The target is an ArsR-family DNA-binding transcriptional regulator from Bacteroidota.

Target sequence: MQAKINNFSREQQTLSQFAKLISHPARIAIVQLLAEKKTCISGDISKEIPQLNRVTISQHLQELKNFGLIKGEIEGVKVNYCIDNEKLIEYQTLFHSFFKQIISNIQNHCC

Starting antibody Fv, with heavy (HC) and light (LC) chains each numbered sequentially: VH: QVQLVESGGGVVQPGRSLRLSCASSGFTFSKYGMHWVRQPPGKGLEWVAFISYDGSLKYYSDSVKGRFTISRDNSKNTVYLQMNSLRAEDTALYYCARLDKRGGLPGGLAYWGQGTLVTVSS VL: EIVLTQSPSSLSASVQDRVTITCRASQVISNYLAWFQQKPGKAPKLLIYAASRLQSGVPSRFRGSGSGTDFTLTISSLQPEDFATYYCQQSYLIPFTFGGGTKVDIK

Here is the predicted structure of the unmutated complex.
């Protein structure tokens, strides 16, 4: 299924990739936690997400970093990083535009 | 040292096309989104278009949507603005600009070129 | 789109005066606001980012404040080189938008 996403528009592909990134509740929780800390400086976050073991947290952090939503250094569950504000705003705009276009197109089919 | 140099401006008749270029140096171009901002003579600043670092996201102001196309060539460190169906109200000095990245804080448009003038008149 | 309303549109002041410019956003934009200075014939220069952070190389007499919808640029002691037009700009949502500008004339 992933191998065939290139048959779609770049906007559709990008939207799908971001949705997949945030489709796991753990990655949502990690992003929210990091936004609360307001910092590129942090420590071990495993105590703040007790729902998951340390290996799983480390895997989720790497997924977020590989995508580019967070930047900095990750060492297991120890972190020295921050959310990439530029990327965050680009994706906020993408979702806003997606829903706005859908709502507008529905209204244009009005009788 | 970050440097942005716009080119391709000129005088054209309404309905014609122009292609602007912005050559960049002094930073890793492929890691940054790029913006076009214009300023009509004697008037304020108006944001025009954005392209993400890899070209996957493109956004336009409503005043140019459907007429302008932003693109980039990361191998040439250059962003382009294809301007079709030009109108008198598109007359402006066109700047390219780049955000400054600031850790966990929102950056501002810290880097600008000197602009290239587009005049649309009959 | 997010509308930024600057006031005043122009003002005149003497050297050493305290100058205050306001920018109001049509919706909450947190601290995603920047201030620019522009002199005739030149590109805009970033003064303040993240509502209150001073850009490198900008004199400390410039101060940004506010969050949410109401923002202020203050020049604590106006200098002759501060004659310019000042713009606020939001980066909360694309399209980015600018305020209408404030022209500062020195008496």
């Amino acid at each position: 299924m992933q191998a065939k996403i290139n048959n779609f528009s770049r906007e559709q592909q990008t939207l799908s990739q971001f949705a997949k990134l945030i489709s796991h509740p753990a990655r949502i929780a990690i992003v929210q936690l990091l936004a609360e800390k307001k910092t590129c400086i942090s420590g071990d976050i495993s105590k703040e997400i007790p729902q998951l073991n340390r290996v799983t947290i480390s895997q989720h952090l790497q997924e977020l970093k590989n995508f580019g939503l967070i930047k900095g250094e990750i060492e297991g569950v120890k972190v020295n990083y921050c959310i990439d504000n530029e990327k965050l705003i680009e994706y906020q705009t993408l979702f806003h535009s997606f829903f706005k276009q859908i709502i507008s197109n529905i209204q244009n089919h009005c009788c | 040292q970050v440097q942005l140099v716009e080119s391709g401006g000129g005088v054209v008749q309404p309905g014609r096309s122009l292609r602007l270029s912005c050559a960049s140096s002094g930073f890793t171009f492929s890691k940054y989104g790029m913006h076009w901002v214009r300023q009509p003579p004697g008037k304020g600043l108006e944001w025009v278009a954005f392209i993400s670092y890899d070209g996957s996201l493109k956004y336009y102001s409503d005043s140019v949507k459907g007429r302008f196309t932003i693109s980039r060539d990361n191998s040439k460190n250059t962003v382009y603005l294809q301007m079709n169906s030009l109108r008198a109200e598109d007359t402006a000095l066109y700047y390219c600009a780049r955000l400054d990245k600031r850790g966990g804080l929102p950056g501002g448009l810290a880097y600008w070129g000197q602009g290239t003038l587009v005049t649309v008149s009959s | 789109e997010i509308v930024l309303t600057q006031s005043p549109s122009s003002l005149s002041a003497s050297v050493q005066d305290r100058v205050t410019i306001t920018c109001r956003a049509s919706q909450v934009i947190s601290n995603y606001l920047a201030w620019f200075q522009q002199k005739p014939g030149k590109a805009p220069k970033l003064l303040i980012y993240a509502a209150s952070r001073l850009q490198s190389g900008v004199p400390s007499r410039f101060r940004g404040s506010g969050s949410g919808t109401d923002f202020t640029l203050t020049i604590s002691s106006l200098q002759p080189e501060d004659f310019a037009t000042y713009y606020c700009q939001q980066s909360y949502l694309i399209p980015f938008t600018f305020g209408g500008g404030t022209k500062v004339d020195i008496k």

All structures and effects on binding described here are computed, not measured.

## Mutant 1

HC Tyr59 hydrogen-bonds to the backbone of target Glu90 and Leu94, HC Gly103 bonds to Lys71, HC Leu105 grazes Asn85, and LC Ile94 holds Thr93. What follows from HC Tyr59Gln, Gly103Leu and Leu105Met with LC Ile94Val?

The mutant is predicted to bind far worse. No reliable pose emerges, so contacts cannot show which change is responsible.

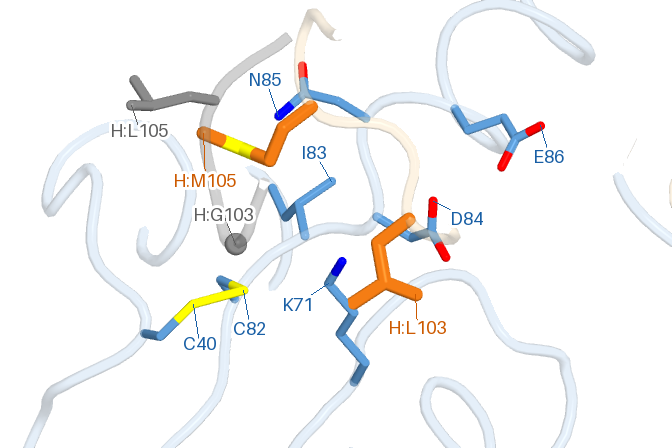
HC Gly103Leu and Leu105Met overlaid on the parent pose near target Lys71 and Asn85, with old side chains gray, new ones orange and target residues blue. Here and below, any dashes link polar atoms that lie close in one sampled model; the text counts only contacts that most of the models share.

## Mutant 2

HC Lys101 forms salt bridges with target Asp84 and Glu86, while the HC Gly103 and LC Tyr92 backbones bond to target Lys71 and Gln92. How do HC Lys101Ser and Gly103Tyr fare with LC Tyr92Phe?

Predicted binding is about the same. HC Tyr103 lies against target Cys40, Lys71 and Cys82 and hydrogen-bonds to Glu73, while LC Phe92 keeps the Gln92 contacts. The added surface may offset losing the salt bridges and the backbone bonds from HC Gly33 and Gly104.

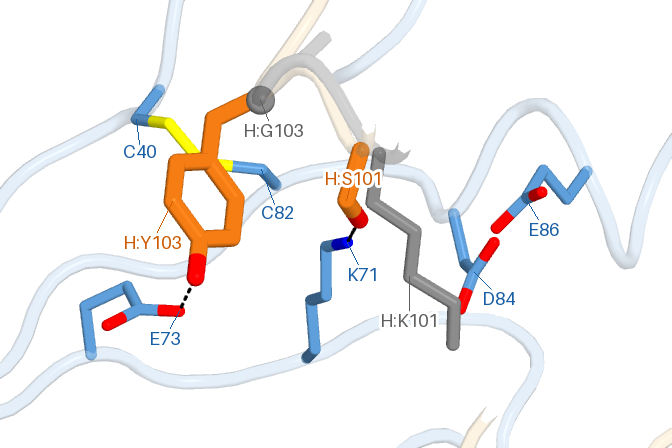
HC Gly103Tyr and Lys101Ser beside target Lys71, Glu73, Asp84 and Glu86.

## Mutant 3

HC Leu57 rests on target Thr14 and Glu90, HC Gly103 bonds to Lys71, and LC Ser91 brushes Ile89. What do HC Leu57Phe and Gly103Tyr do with LC Ser91Lys?

They bring a large predicted loss and an uncertain pose. HC Tyr103 is tolerated in mutant 2, so suspicion falls on the other two enlarged side chains.

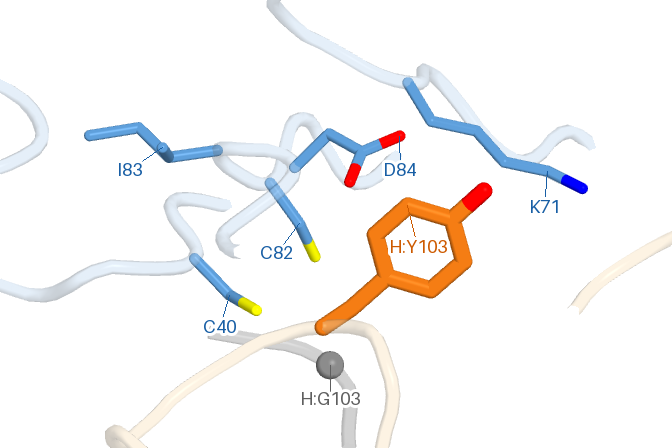
HC Gly103Tyr near target Cys40, Lys71 and Cys82.

## Mutant 4

HC Ser56 skims target Arg10 and Thr14, and the HC Gly104 and LC Tyr92 backbones bond to target Asn85 and Gln92. What about HC Ser56Asn and Gly104Asn with LC Tyr92Asn?

The modelled interaction gets much weaker. Asparagine could in principle preserve both backbone bonds, and without a trustworthy structure the loss goes unexplained.

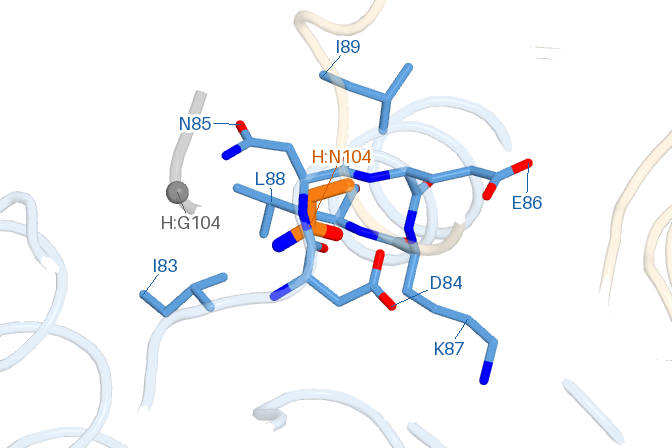
HC Gly104Asn on the parent pose, around target Asn85.

## Mutant 5

The HC Gly33 backbone bonds to target Glu86, HC Leu105 and LC Phe96 graze target Asn85 and Ile89, and LC Ser30 has no steady partner. What comes of HC Gly33Asp and Leu105Gly with LC Ser30Asn and Phe96Leu?

They are predicted to destabilize the complex severely, leaving no dependable pose. Repulsion between HC Asp33 and target Glu86 is one possible contributor.

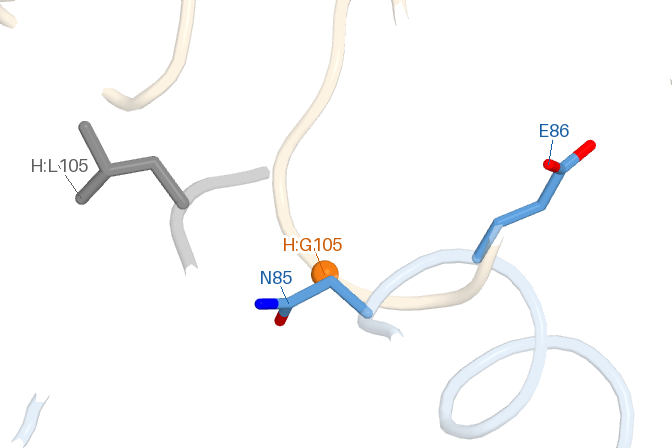
HC Leu105Gly on the parent pose, near target Asn85 and Glu86.

## Mutant 6

HC Gly33 bonds to target Glu86, HC Ser52 just reaches Glu90, and HC Tyr53 leans on Lys87. How does binding respond to HC Gly33Asp, Ser52Gly and Tyr53Phe?

It is predicted to be far worse, with the pose unresolved. HC Gly33Asp recurs from mutant 5, which implicates it without isolating it.

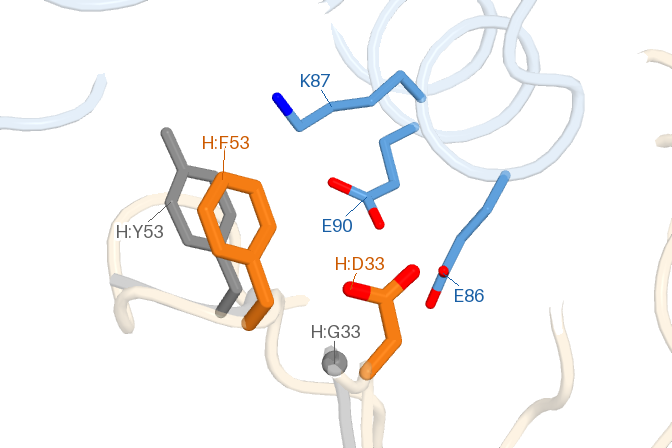
HC Tyr53Phe and Gly33Asp on the parent pose, facing target Glu86, Lys87 and Glu90.

## Mutant 7

HC Gly33 meets target Glu86, HC Leu105 brushes Asn85, and LC Ser30 makes no lasting contact. What happens with HC Gly33Ser and Leu105Gly plus LC Ser30Asn?

The predicted loss is large, and no pose is convincing. Serine is neutral, so HC position 33 may simply lack room for a side chain, although the other two changes also appear in mutant 5.

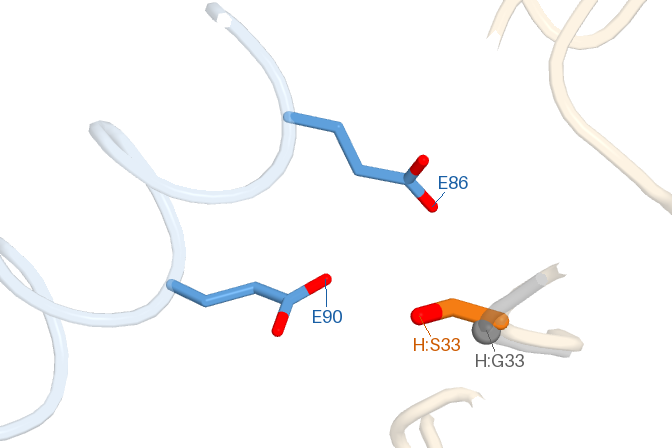
HC Gly33Ser on the parent pose, near target Glu86 and Glu90.

## Mutant 8

HC Asp100 has no steady target contact, HC Pro106 grazes target Asn85, and LC Ile94 grips Thr93. Where do HC Asp100Asn and Pro106Asp with LC Ile94Val lead?

The antibody is predicted to bind much worse and cannot be placed reliably. Removing proline may loosen CDR-H3, and valine, also present in mutant 1, may cover target Thr93 less well.

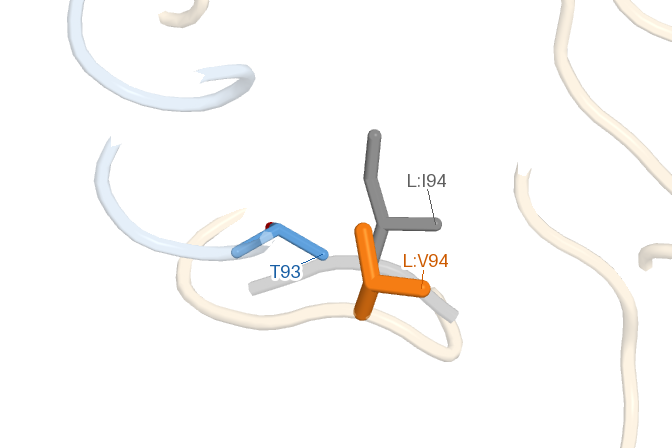
LC Ile94Val on the parent pose, beside target Thr93.

## Mutant 9

HC Tyr53 leans on target Lys87, HC Lys101 pairs with Asp84 and Glu86, and LC Leu93 touches Gln92, Thr93 and His96. What is the effect of HC Tyr53Ser and Lys101Ser with LC Leu93Phe?

This mutant is predicted to bind better and becomes the parent sequence. HC Ser53 and Ser101 hydrogen-bond to target Lys87 and Lys71, LC Phe93 keeps leucine's partners, and LC Ile94 reaches target Glu90. Small hydroxyl side chains may suit the lysines, and a ring may cover the helix more fully. Together these apparently outweigh losing the salt bridges and the backbone bonds from HC Gly33 and Gly103.

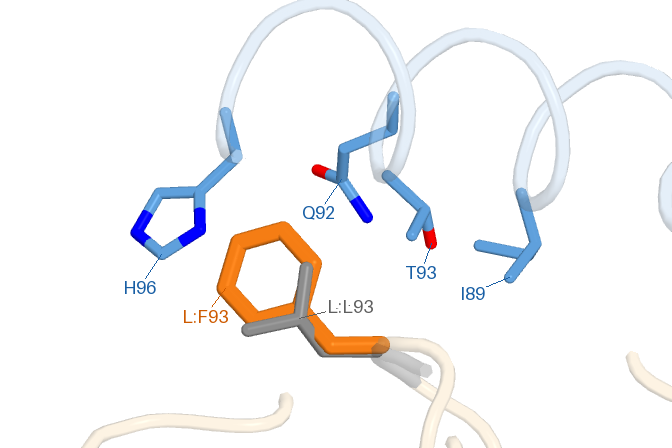
LC Leu93Phe against target Gln92, Thr93 and His96.

## Mutant 10

HC Ser53 and Ser101 now bond to target Lys87 and Lys71, LC Phe93 covers the helix around Thr93, and HC Ala110 lacks a steady partner. What about HC Ser53Asp, Ser101Tyr and Ala110Asp with LC Phe93Leu?

The modelled interaction weakens sharply, with no credible pose. All three newly adopted residues are replaced, which plausibly contributes.

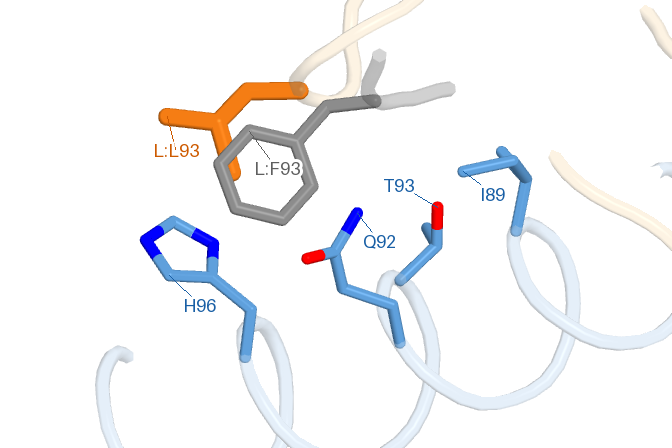
LC Phe93Leu on the parent pose, by target Gln92, Thr93 and His96.

## Mutant 11

HC Tyr32 grazes target Glu86, HC Gly104 bonds to Asn85, HC Leu105 skims Lys38 and Asn85, and LC Tyr92 bonds to Gln92. How do HC Tyr32Arg, Gly104Thr and Leu105Glu fare with LC Tyr92Ser?

Predicted binding holds level, and the parent sequence stays. HC Arg32 forms a salt bridge with target Glu86, and HC Thr104 bonds to the Lys38 backbone while touching Thr39 and Cys82. Losing the light chain's bond to target Gln92 and its contact with Glu90 may cancel these additions.

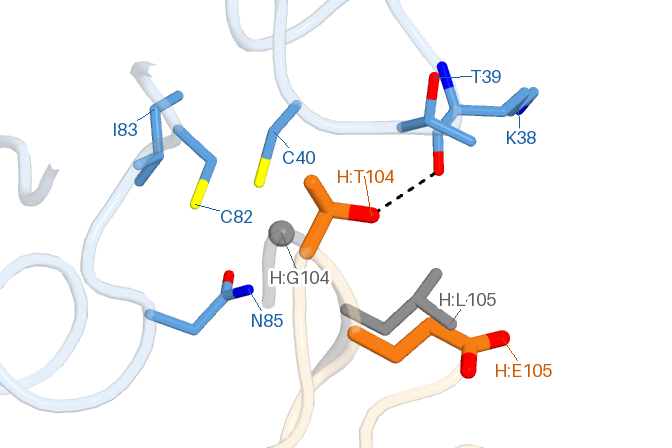
HC Gly104Thr and Leu105Glu near target Lys38, Thr39, Cys82 and Asn85.

## Mutant 12

HC Tyr59 bonds to target Glu90 and Leu94, LC Phe93 covers Gln92, Thr93 and His96, and LC Phe96 brushes Ile89. What results from HC Tyr59Asp with LC Phe93Lys and Phe96Leu?

A large predicted loss results, with the geometry in doubt. Removing three rings may strip cover from the helix, and aspartate could repel target Glu90.

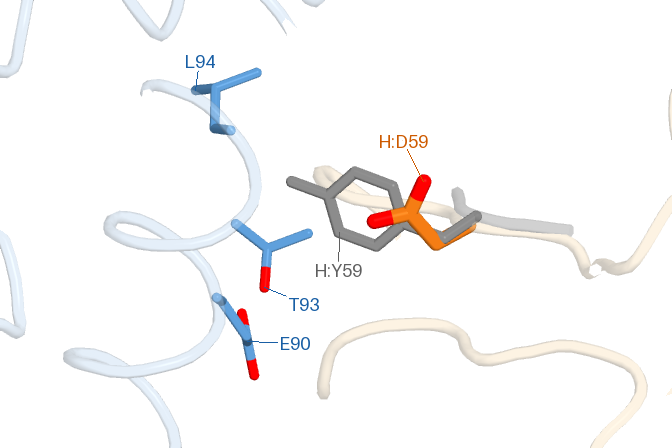
HC Tyr59Asp on the parent pose, near target Glu90, Thr93 and Leu94.

## Mutant 13

HC Tyr32 skims target Glu86, HC Tyr59 contacts Glu90, Thr93 and Leu94, and LC Tyr92 bonds to Gln92. What do HC Tyr32Lys and Tyr59Lys do with LC Tyr92His?

The modelled interaction is about as strong, and nothing is carried forward. HC Lys32 pairs with target Glu86, HC Lys59 bonds to Ser97, and LC His92 keeps the backbone bond. The new polar contacts may just compensate for those lost from HC Tyr59 and Leu57.

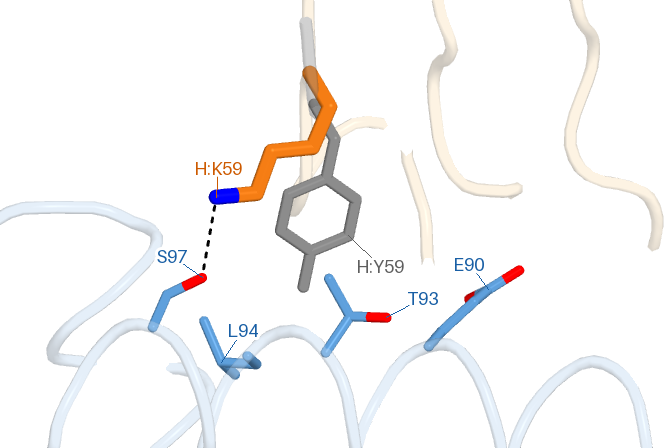
HC Tyr59Lys beside target Glu90, Thr93, Leu94 and Ser97.

## Mutant 14

HC Phe50 rests on target Glu90, HC Lys58 grazes Glu11, LC Tyr32 engages Asn85 and Ile89, and LC Tyr92 bonds to Gln92. What follows from HC Phe50Lys and Lys58Ser with LC Tyr32Ser and Tyr92Thr?

These changes are predicted to destabilize the complex greatly. No pose is reliable, but giving up so much aromatic surface at once is a plausible cause.

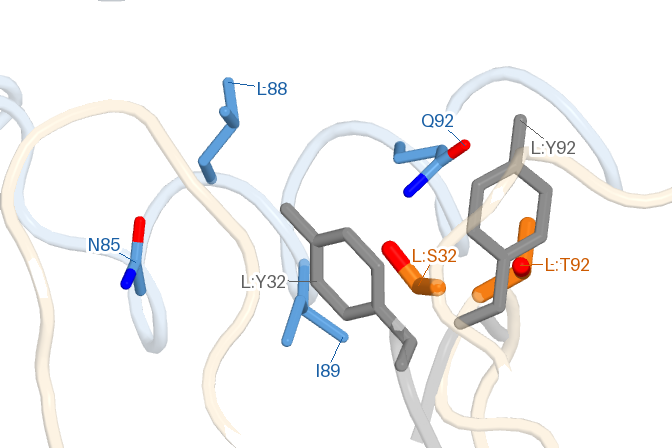
LC Tyr32Ser and Tyr92Thr near target Asn85, Ile89 and Gln92.

## Mutant 15

HC Ser53 bonds to target Lys87, HC Leu99 lies against Glu86, and LC Asn31 has no lasting contact. How about HC Ser53Tyr and Leu99Trp with LC Asn31Ser?

Predicted binding is far worse, and the placement is uncertain. The starting design accommodates HC Tyr53, so crowding by tryptophan seems the likelier problem.

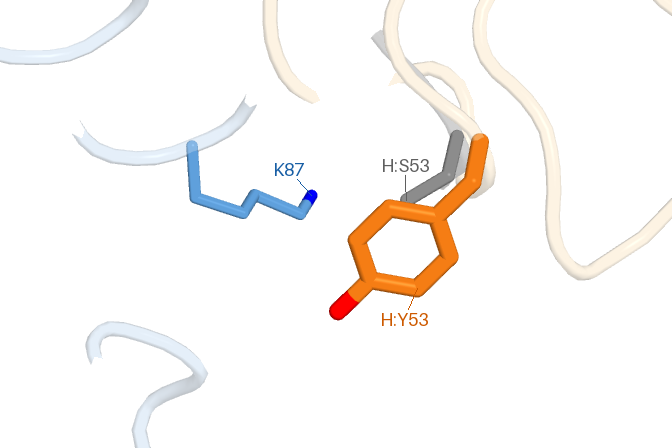
HC Ser53Tyr on the parent pose, beside target Lys87.

## Mutant 16

HC Tyr32 grazes target Glu86, HC Leu99 presses against it, and HC Gly55 has no steady partner. LC Tyr32 bonds to target Asn85 and covers Ile89. What comes of HC Tyr32Arg, Gly55Asn and Leu99Tyr with LC Tyr32Gly?

A predicted gain makes this the parent sequence. HC Arg32 forms a salt bridge with target Glu86, HC Gly33 regains its bond there, and the HC Asn55 backbone bonds to Arg10. LC Gly32 loses contact, but HC Tyr99 hydrogen-bonds to target Asn85 and touches Glu86 and Ile89, apparently taking over from the missing tyrosine. LC Ile94 and Phe96 also close onto target Ile89. The salt bridge alone may not suffice, since mutants 11 and 13 have one too.

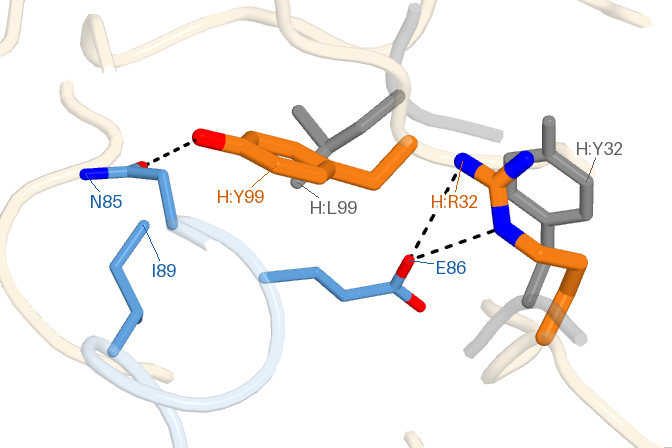
HC Leu99Tyr and Tyr32Arg with target Asn85, Glu86 and Ile89.

## Mutant 17

The HC Gly104 backbone bonds to target Asn85, HC Gly107 brushes the same residue, and LC Pro95 makes no steady contact. What is the effect of HC Gly104Gln and Gly107Thr with LC Pro95Leu?

The modelled interaction gets stronger, and all three enter the parent sequence. HC Gln104 keeps the bond to target Asn85, adds bonds to the Leu34 and Ile83 backbones, and lies against Cys82. LC Leu95 meets target Thr93, while HC Thr107 stays peripheral. HC Arg32 gains a salt bridge to target Asp84, though HC Asn55 lets go of Arg10.

Glutamine may reach backbone groups that the shorter asparagine and threonine cannot, but no mutant isolates its contribution.

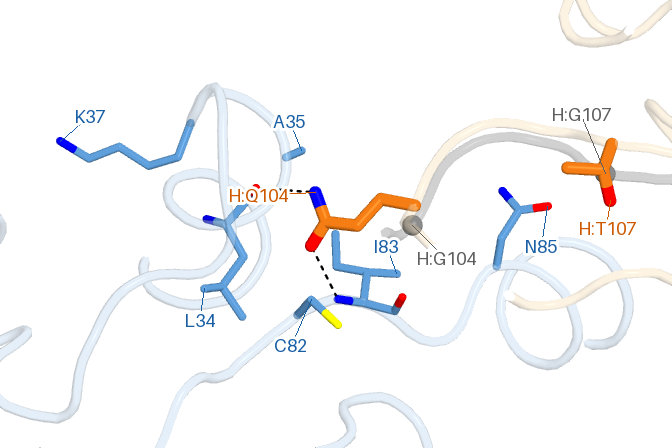
HC Gly104Gln and Gly107Thr near target Leu34, Cys82, Ile83 and Asn85.

## Mutant 18

HC Phe50 rests on target Glu90, which HC Ser52 grazes. HC Leu57 covers target Thr14 and Leu94, and LC Phe96 covers Ile89. How do HC Phe50Tyr, Ser52Ala and Leu57Val fare with LC Phe96Tyr?

The mutant is predicted to bind worse and is set aside. HC Tyr50 adds a hydrogen bond to target Glu90, LC Tyr96 stays on Ile89, and target Lys87 trades HC Ser53 for a salt bridge with HC Asp54. The shorter HC Val57 hardly reaches the target, and the new polar contacts may not repay that lost packing.

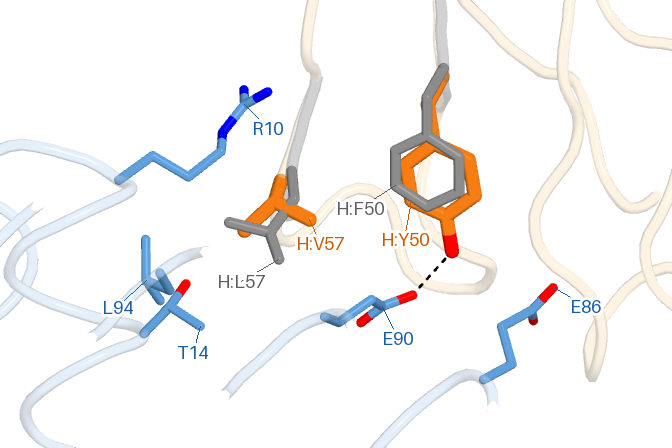
HC Leu57Val and Phe50Tyr near target Thr14, Glu90 and Leu94.

## What the predictions favor

Mutant 17, which inherits the changes of mutants 9 and 16, is the best design. It is predicted to bind far better than the start, with moderate confidence in its interface.

Final sequence: VH: QVQLVESGGGVVQPGRSLRLSCASSGFTFSKRGMHWVRQPPGKGLEWVAFISSDNSLKYYSDSVKGRFTISRDNSKNTVYLQMNSLRAEDTALYYCARYDSRGQLPTGLAYWGQGTLVTVSS VL: EIVLTQSPSSLSASVQDRVTITCRASQVISNGLAWFQQKPGKAPKLLIYAASRLQSGVPSRFRGSGSGTDFTLTISSLQPEDFATYYCQQSYFILFTFGGGTKVDIK

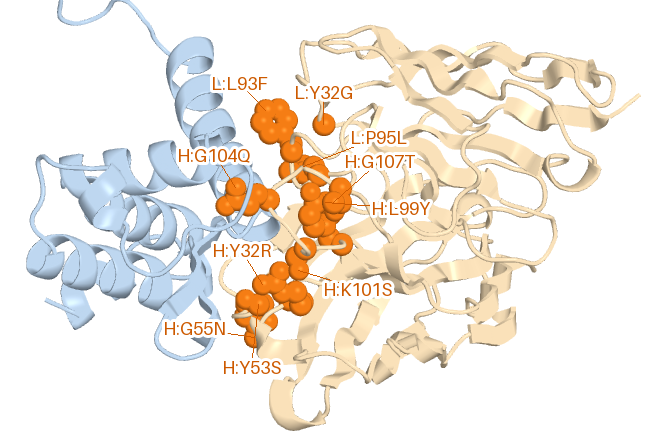
The final complex, with the target pale blue, the binder pale orange and side chains that differ from the start as orange spheres.

The predictions favor polar partners along target Ile83 to Lys87: a positive charge at HC 32 for Asp84 and Glu86, glycine at HC 33, serine at HC 53 for Lys87, tyrosine at HC 99 for Asn85, and glutamine at HC 104 for exposed backbone. HC Ser101 adds a backbone bond to target Lys71.

Along the target helix from Ile89 to His96, they favor aromatic and hydrophobic cover from HC Phe50, Leu57 and Tyr59 and LC Phe93, Ile94, Leu95 and Phe96, with backbone bonds from LC 92 and 94.

Because changes come in groups, the warnings are tentative. The predictions disfavor a side chain at HC 33, tryptophan at HC 99, shortening HC Leu57 or LC Ile94, and removing several aromatic contacts with nothing to replace them.